Side-chain substitutions in an antibody against a Nif11 domain protein

The starting design was an antibody Fv modelled against a largely helical Nif11 domain-containing protein from Synechococcales.

Target sequence: MSSNAAALYAQISSNPEQTQALFRQALQDPSGAMESICGLGKQLGLPVTPEDVRTHLASLDDDDSNRWLVKARGGL

Starting design: VH: QVQLQQSGPRLVRPSQTLSLTCAISGDSISTSSVDWSWIRQSPSRGLEWLGRTYYNAKWSNDYAVSVKSRITVNPDTSRNQFTLQLNSVTPEDTALYYCARNLEEDMDDVSFALAYWGQGTLVTVSS VL: QSALTQPASVSGSPGQSITISCTGTSSGGARFGQVNWYQQHPDKAPKVLLYEVSKRPSGVSSRFSGSKSGNTASLTISGLQAEDQADYHCSSLTSTGLTVFGGGTKLTVL

This is the structural model for those sequences.
């Protein structure tokens, strides 16, 4: 629903190094990973709230969105 | 080689607490890339995931909605084990109980698939 | 009632290929990008056959393969052997990261 969350997701997914770093963070600290995602959104001119991120991830069922669920244990 | 060894009583009376222990060897319970789960199996309900504990900067739990009000899964880092407590049991809680850990092929290939299982403990809830 | 629907039983003869389906419902909330398959022989714990739809863990025969289309995942066993007679379970995640299992499928090898 949020166009910023969809754009941010696409940006992160297109950058494998950044995606992997965020996955590693999510394994250790899901709430910290959410803060990093939202901070990256602000930095890229795509402000998002945690709920924007959760709502967008919940709307997806592709490989990357399912890896977020695994890495964060649903805690994003 | 990760191994999970279960222990605990096999007969529990209705209204009491079912308690089981899963001892871990070949891995640390505090490994942040893995989850420690309890699953049960009965002829009427098949496999039923109950909940998990995991360490991710702090200890956390997730529980299945069906048992959330009665379940606790606790880590014991000093003994490298985790426990299941299920309160207020009824005969409907009679099942074969398993502990399990998820699959990790390497640091970047972690999945929810449950790859390591305990030997199973048949718990009967009966008067 | 299971969020994932499997046939209760399937059968085949040695050497045949068989397929077991696992279908999610939107009311169940299950996701299909993380469908896992387990084999369970009598009196034994389940064993992972496939994860992430089609990936095989080390040591699992290439006779076991997986696919998905829409809300249906499939496990295919080629070159059916007597020891394949077992129960087969699918599992996936809810949108909140909780594990759910299908009802299970008994495979009989005739």
């Amino acid at each position: 629903m949020s166009s910023n969350a969809a754009a941010l997701y696409a940006q992160i997914s297109s950058n494998p190094e950044q995606t992997q770093a965020l996955f590693r963070q999510a394994l250790q600290d899901p709430s910290g990973a959410m803060e990093s995602i939202c901070g990256l959104g602000k930095q890229l001119g795509l402000p998002v709230t945690p709920e924007d991120v959760r709502t967008h991830l919940a709307s997806l069922d592709d490989d990357d969105s399912n890896r977020w669920l695994v890495k964060a244990r649903g805690g994003l | 080689q990760v191994q999970l060894q279960q222990s605990g009583p096999r007969l529990v009376r209705p209204s009491q607490t079912l308690s089981l222990t899963c001892a871990i060897s070949g891995d640390s319970i505090s490994t942040s890339s893995v989850d420690w789960s309890w699953i049960r199996q009965s002829p009427s309900r098949g496999l039923e995931w109950l909940g998990r504990t995991y360490y991710n900067a702090k200890w956390s739990n997730d529980y299945a909605v069906s048992v959330k009000s009665r379940i606790t899964v606790n880590p014991d880092t000093s003994r490298n084990q985790f426990t299941l407590q299920l309160n207020s049991v009824t005969p409907e809680d009679t099942a074969l109980y398993y502990c399990a850990r998820n699959l990790e092929e390497d640091m970047d290939d972690v999945s929810f698939a449950l790859a390591y299982w305990g030997q199973g403990t048949l718990v009967t809830v009966s008067s | 009632q299971s969020a994932l629907t499997q046939p209760a039983s399937v059968s085949g003869s040695p050497g045949q290929s068989i397929t077991i389906s696992c279908t999610g419902t939107s009311s169940g909330g299950a996701r299909f990008g993380q469908v896992n398959w387990y084999q369970q022989h009598p009196d034994k714990a389940p064993k992972v056959l496939l994860y992430e739809v089609s990936k095989r863990p080390s040591g699992v025969s290439s006779r076991f393969s997986g696919s998905k289309s829409g809300n249906t995942a499939s496990l295919t066993i080629s070159g059916l052997q007597a020891e394949d007679q077992a129960d087969y379970h699918c599992s996936s995640l809810t949108s909140t990261g909780l594990t759910v299992f299908g009802g299970g499928t008994k495979l009989t090898v005739l």

The heavy chain gathered around Arg73, in a target loop, and reached across to target Gln20, Leu27 and Gln28. The light chain lay along the target from Leu57 to Val70. Numbering runs sequentially along each chain, without an antibody numbering scheme. Every structure and binding effect described here was computed, and none was measured.

The first design put leucine in place of light Arg31 in CDR-L1. The arginine hydrogen-bonded to target Ser65, Asn66 and the backbone of Leu57 and Leu60, and rested against Leu69. The substitution produced weaker predicted binding. No reliable pose emerged, but a leucine side chain cannot make those hydrogen bonds, which probably mattered.

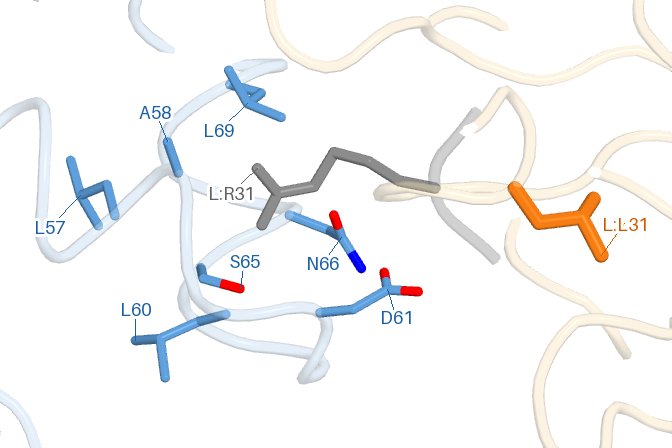
Leucine (orange) in place of light Arg31 (gray), laid onto the earlier pose, with target residues in blue, including Leu57, Leu60, Ser65 and Asn66. The close-ups each come from a single predicted structure, whose polar contacts are dashed; some don't hold up in repeat predictions, and the text doesn't count them.

Glutamine was next to replace light Arg31 in that hydrogen-bond network. Predicted recognition of the target was poorer than in the starting design, and the pose was again uncertain. Polarity alone apparently could not stand in for arginine's reach and charge.

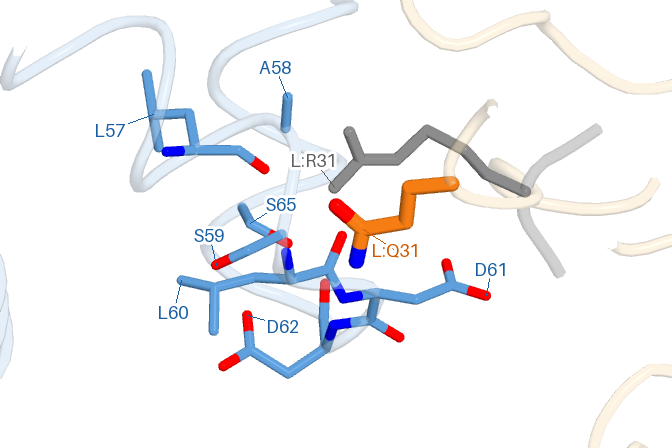
Glutamine in place of light Arg31, laid onto the earlier pose beside target Leu57, Leu60 and Ser65.

Serine then took the place of heavy Asn56 in CDR-H2, which hydrogen-bonded to the backbone of target Leu27 and Gln28 and leaned on Gln28. The modelled grip tightened greatly, and this became the working design. Serine bonded to the same stretch of backbone and to that of target Asp29, while heavy Ala57 settled against Asp29. A shorter side chain may have let the loop sit closer.

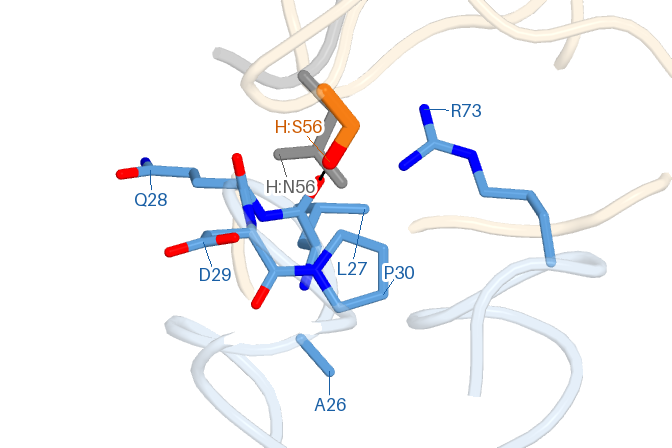
Serine in place of heavy Asn56, with target Leu27, Gln28 and Asp29.

The next design had serine in place of heavy Arg52, which lay against target Arg73. The result was much weaker predicted binding, with no dependable pose. Although both arginines are positive, their flat ends can stack, and serine was probably too short to offer similar support.

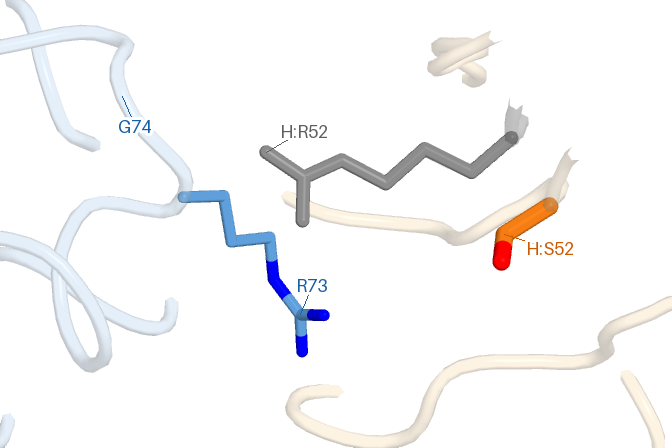
Serine in place of heavy Arg52, with target Arg73 and Gly74.

Alanine replaced heavy Ser56, which bonded to the target backbone from Leu27 to Asp29. Computed recognition improved over the working design, and alanine was carried forward. It simply nestled against target Gln28, suggesting that small size mattered more here than hydrogen bonding.

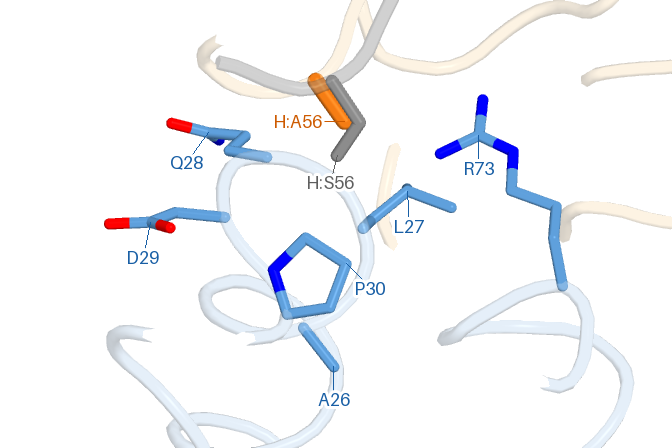
Alanine in place of heavy Ser56, with target Leu27, Gln28 and Asp29.

Aspartate went in place of heavy Tyr54, which pressed against target Arg73. The predicted grip loosened sharply. Aspartate formed a salt bridge with Arg73, but heavy Ser32 lost its backbone hydrogen bond to that arginine and heavy Asp35 stopped packing against it. With an acidic partner already present, Arg73 may have been better served by an aromatic face.

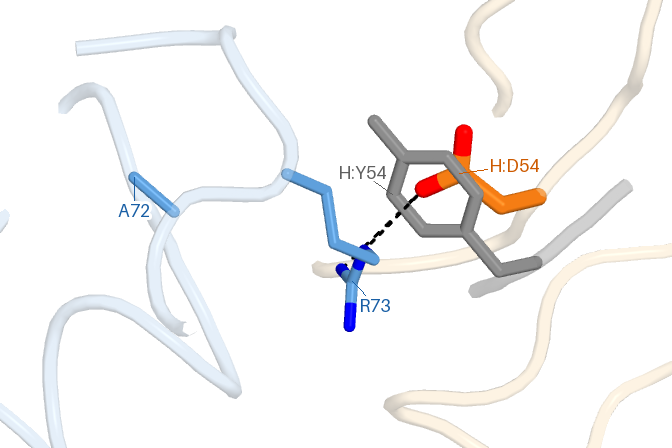
Aspartate in place of heavy Tyr54, with target Ala72 and Arg73.

Another design put tyrosine in place of heavy Asp35 in CDR-H1, which both touched target Arg73 and formed a salt bridge with it. This produced weaker modelled binding. Tyrosine kept the contact but not the bridge, and heavy Arg52 no longer lay against Arg73. The missing charge was a likely cause.

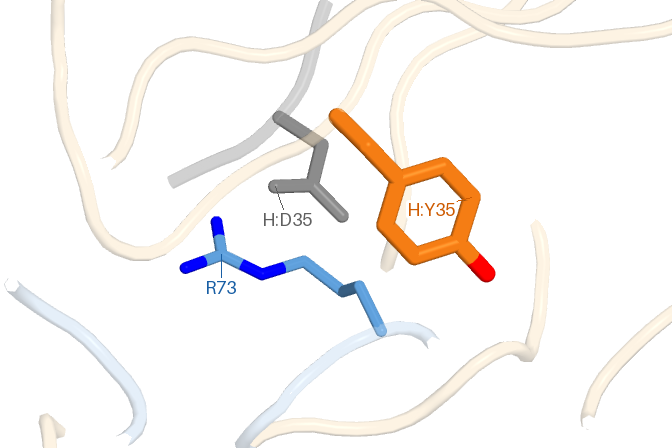
Tyrosine in place of heavy Asp35, with target Arg73.

In CDR-H3, leucine replaced heavy Asp108, which in the working design touched target Gln20 and paired with the charge of Arg24. Predicted recognition was far poorer. Leucine still met Gln20, and its backbone bonded to target Lys71, but the salt bridge disappeared, as did the contact between heavy Val110 and target Leu27. This spot seemed to call for an acid.

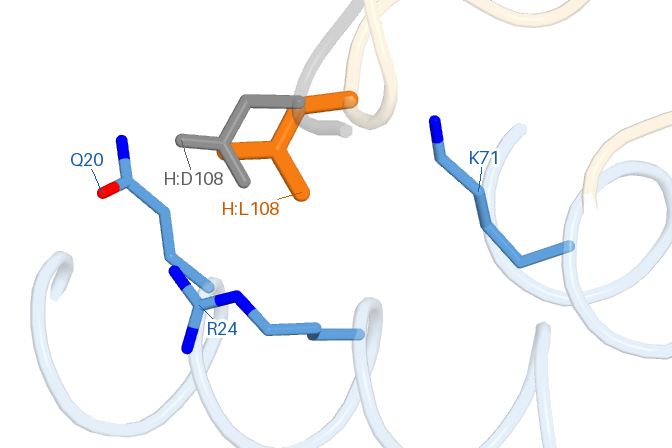
Leucine in place of heavy Asp108, with target Gln20, Arg24 and Lys71.

Tyrosine was tried in place of heavy Ala56, which sat against target Gln28. The computed grip loosened considerably. The ring spread over target Arg24, Leu27 and Gln28, yet heavy Ser32 and Val34 both lost their backbone hydrogen bonds to target Arg73. Its bulk probably bought local contact at the cost of displacing CDR-H1.

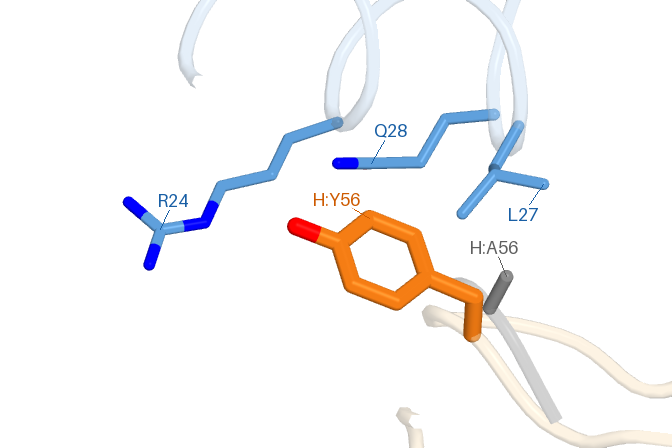
Tyrosine in place of heavy Ala56, with the old binder laid onto the new pose beside target Arg24, Leu27 and Gln28.

Phenylalanine then replaced heavy Asp35, the salt-bridge partner of target Arg73. Binding was predicted to be much weaker. The pose was too uncertain to read, though an uncharged ring would presumably leave the arginine without its countercharge.

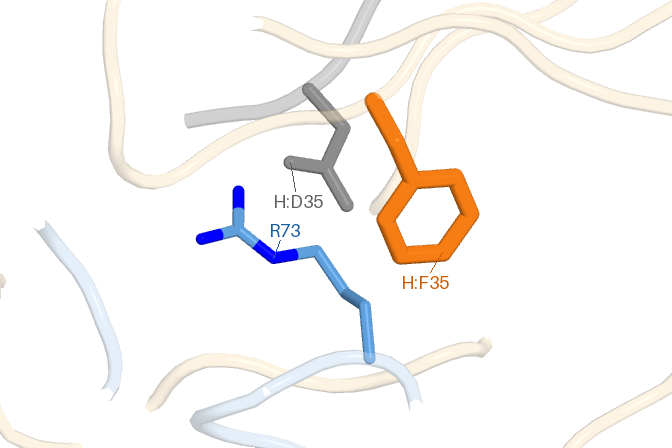
Phenylalanine in place of heavy Asp35, with target Arg73.

Next came tyrosine in place of heavy Ser32, which touched target Gln28 and bonded to Arg73 through its own backbone. Modelled recognition was poorer than in the working design. Tyrosine kept both interactions and reached target Leu27 as well, so the contacts did not explain the decline.

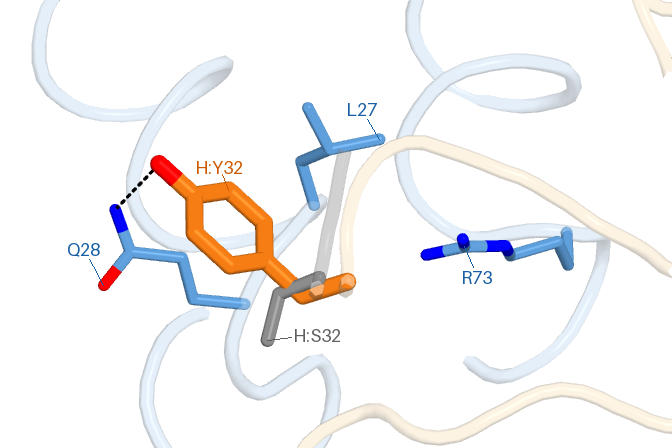
Tyrosine in place of heavy Ser32, with target Leu27, Gln28 and Arg73.

In CDR-L3, glutamate took the place of light Gly97, which only grazed target Leu69. The predicted grip became far looser. Glutamate found no consistent partner on the target, and heavy Val34 lost its backbone bond to target Arg73. There may have been little room for a side chain, or the loop may have needed glycine's flexibility.

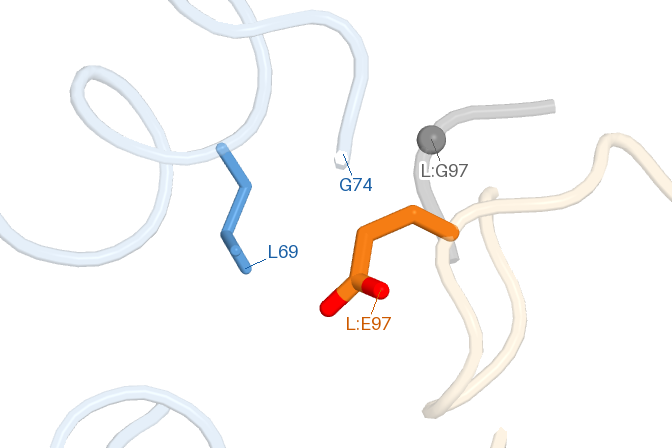
Glutamate in place of light Gly97, with target Leu69 and Gly74.

Isoleucine was substituted for heavy Asp35, the acid paired with target Arg73. It produced much weaker computed binding. Isoleucine touched Arg73 without a salt bridge, and heavy Val34 and Arg52 both lost their hold on that residue. Every replacement tried for Asp35 removed the charge and fared worse, pointing to the salt bridge as the feature that mattered.

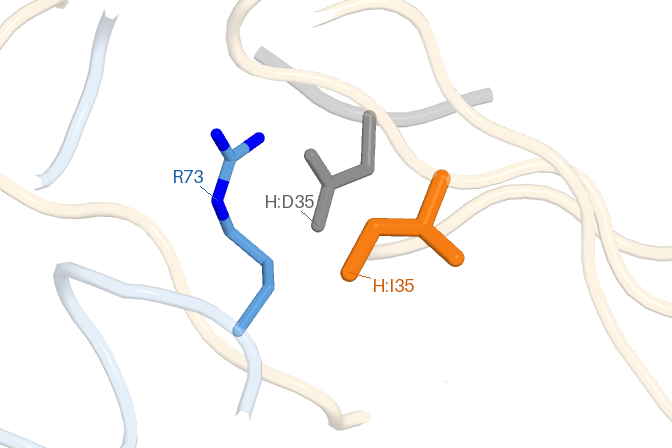
Isoleucine in place of heavy Asp35, with target Arg73.

Leucine went in place of light Gly97, with its faint contact to target Leu69. Predicted recognition fell far below that of the working design. Leucine reached target Arg73, but heavy Arg52 lost its contact there, and heavy Met107 lost a backbone bond to target Lys71. As with glutamate, adding a side chain appeared to disturb the heavy chain's fit.

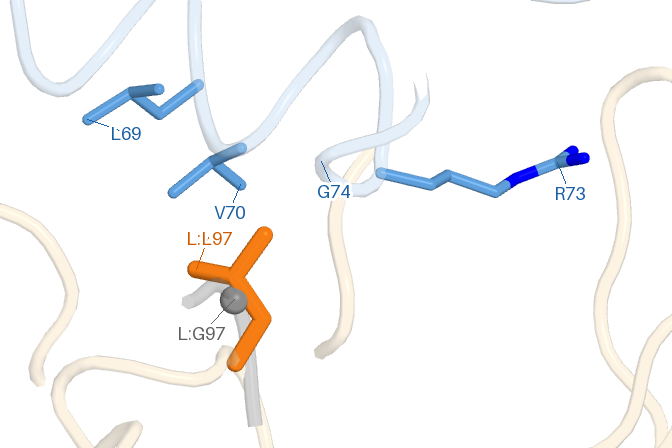
Leucine in place of light Gly97, with target Leu69, Val70, Arg73 and Gly74.

Proline replaced heavy Phe112 in CDR-H3, which rested on target Val70 and Arg73. The modelled grip tightened, and proline joined the working design. It touched only Val70, while heavy Asp35 kept its salt bridge to target Arg73 but no longer packed against it. The contacts alone did not explain the gain, though proline may have stiffened the loop in a suitable shape.

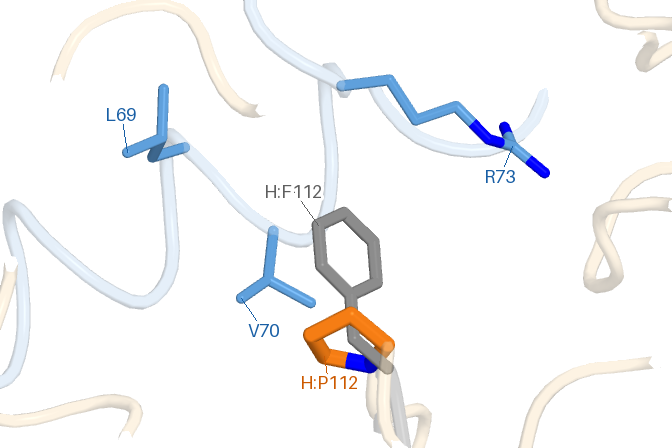
Proline in place of heavy Phe112, with target Leu69, Val70 and Arg73.

With that proline present, serine was put back in place of heavy Ala56, the neighbour of target Gln28. Predicted binding was essentially unaltered, and alanine stayed. Serine restored the hydrogen bonds to the target backbone from Leu27 to Asp29 without clear benefit, again suggesting that size was the main requirement.

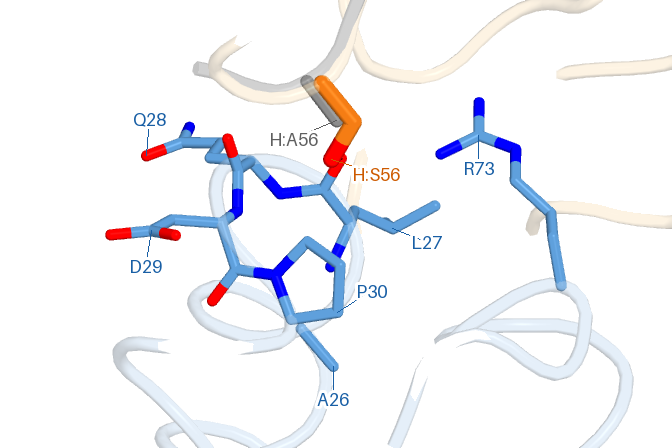
Serine in place of heavy Ala56, with target Leu27, Gln28 and Asp29.

Threonine took the place of heavy Ser32, which met target Gln28 and hydrogen-bonded to Arg73. Computed recognition was about equal to that of the working design, which kept serine. Threonine lost the Gln28 contact but preserved the backbone bond to Arg73, perhaps the more important interaction.

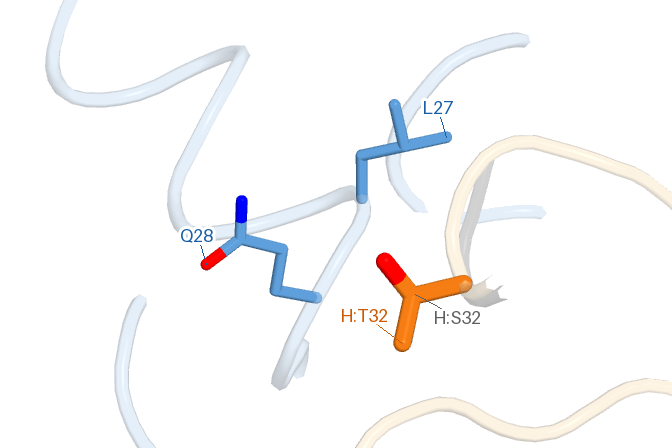
Threonine in place of heavy Ser32, with target Leu27 and Gln28.

The best design of the series carried alanine in place of heavy Asn56 and proline in place of heavy Phe112. Its predicted binding was far better than that of the starting design, and its interface was modelled with confidence.

Final design: VH: QVQLQQSGPRLVRPSQTLSLTCAISGDSISTSSVDWSWIRQSPSRGLEWLGRTYYAAKWSNDYAVSVKSRITVNPDTSRNQFTLQLNSVTPEDTALYYCARNLEEDMDDVSPALAYWGQGTLVTVSS VL: QSALTQPASVSGSPGQSITISCTGTSSGGARFGQVNWYQQHPDKAPKVLLYEVSKRPSGVSSRFSGSKSGNTASLTISGLQAEDQADYHCSSLTSTGLTVFGGGTKLTVL

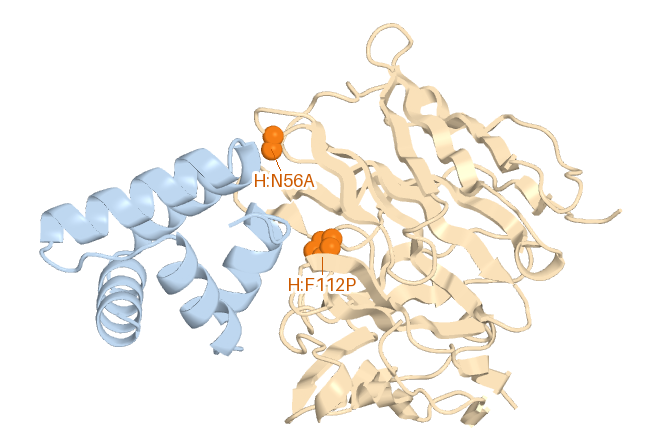
The whole final complex, with the target pale blue, the binder pale orange, and heavy Ala56 and Pro112 as orange spheres.

Taken together, the predictions favored a binder that surrounded target Arg73, with an acid at heavy 35, an aromatic ring at heavy 54, a long arginine at heavy 52, and backbone hydrogen bonds from heavy 32 and 34. Further out, they favored aspartate at heavy 108 facing target Arg24, arginine at light 31 reaching target Leu60 and Asn66, and proline over phenylalanine at heavy 112 against target Val70.

Elsewhere they favored small residues: alanine or serine at heavy 56, serine or threonine at heavy 32, and glycine at light 97. By these predictions, the things to avoid were bulk at those positions, uncharged replacements for the salt-bridging aspartates, and new contacts that came at the expense of the backbone hydrogen bonds to target Arg73.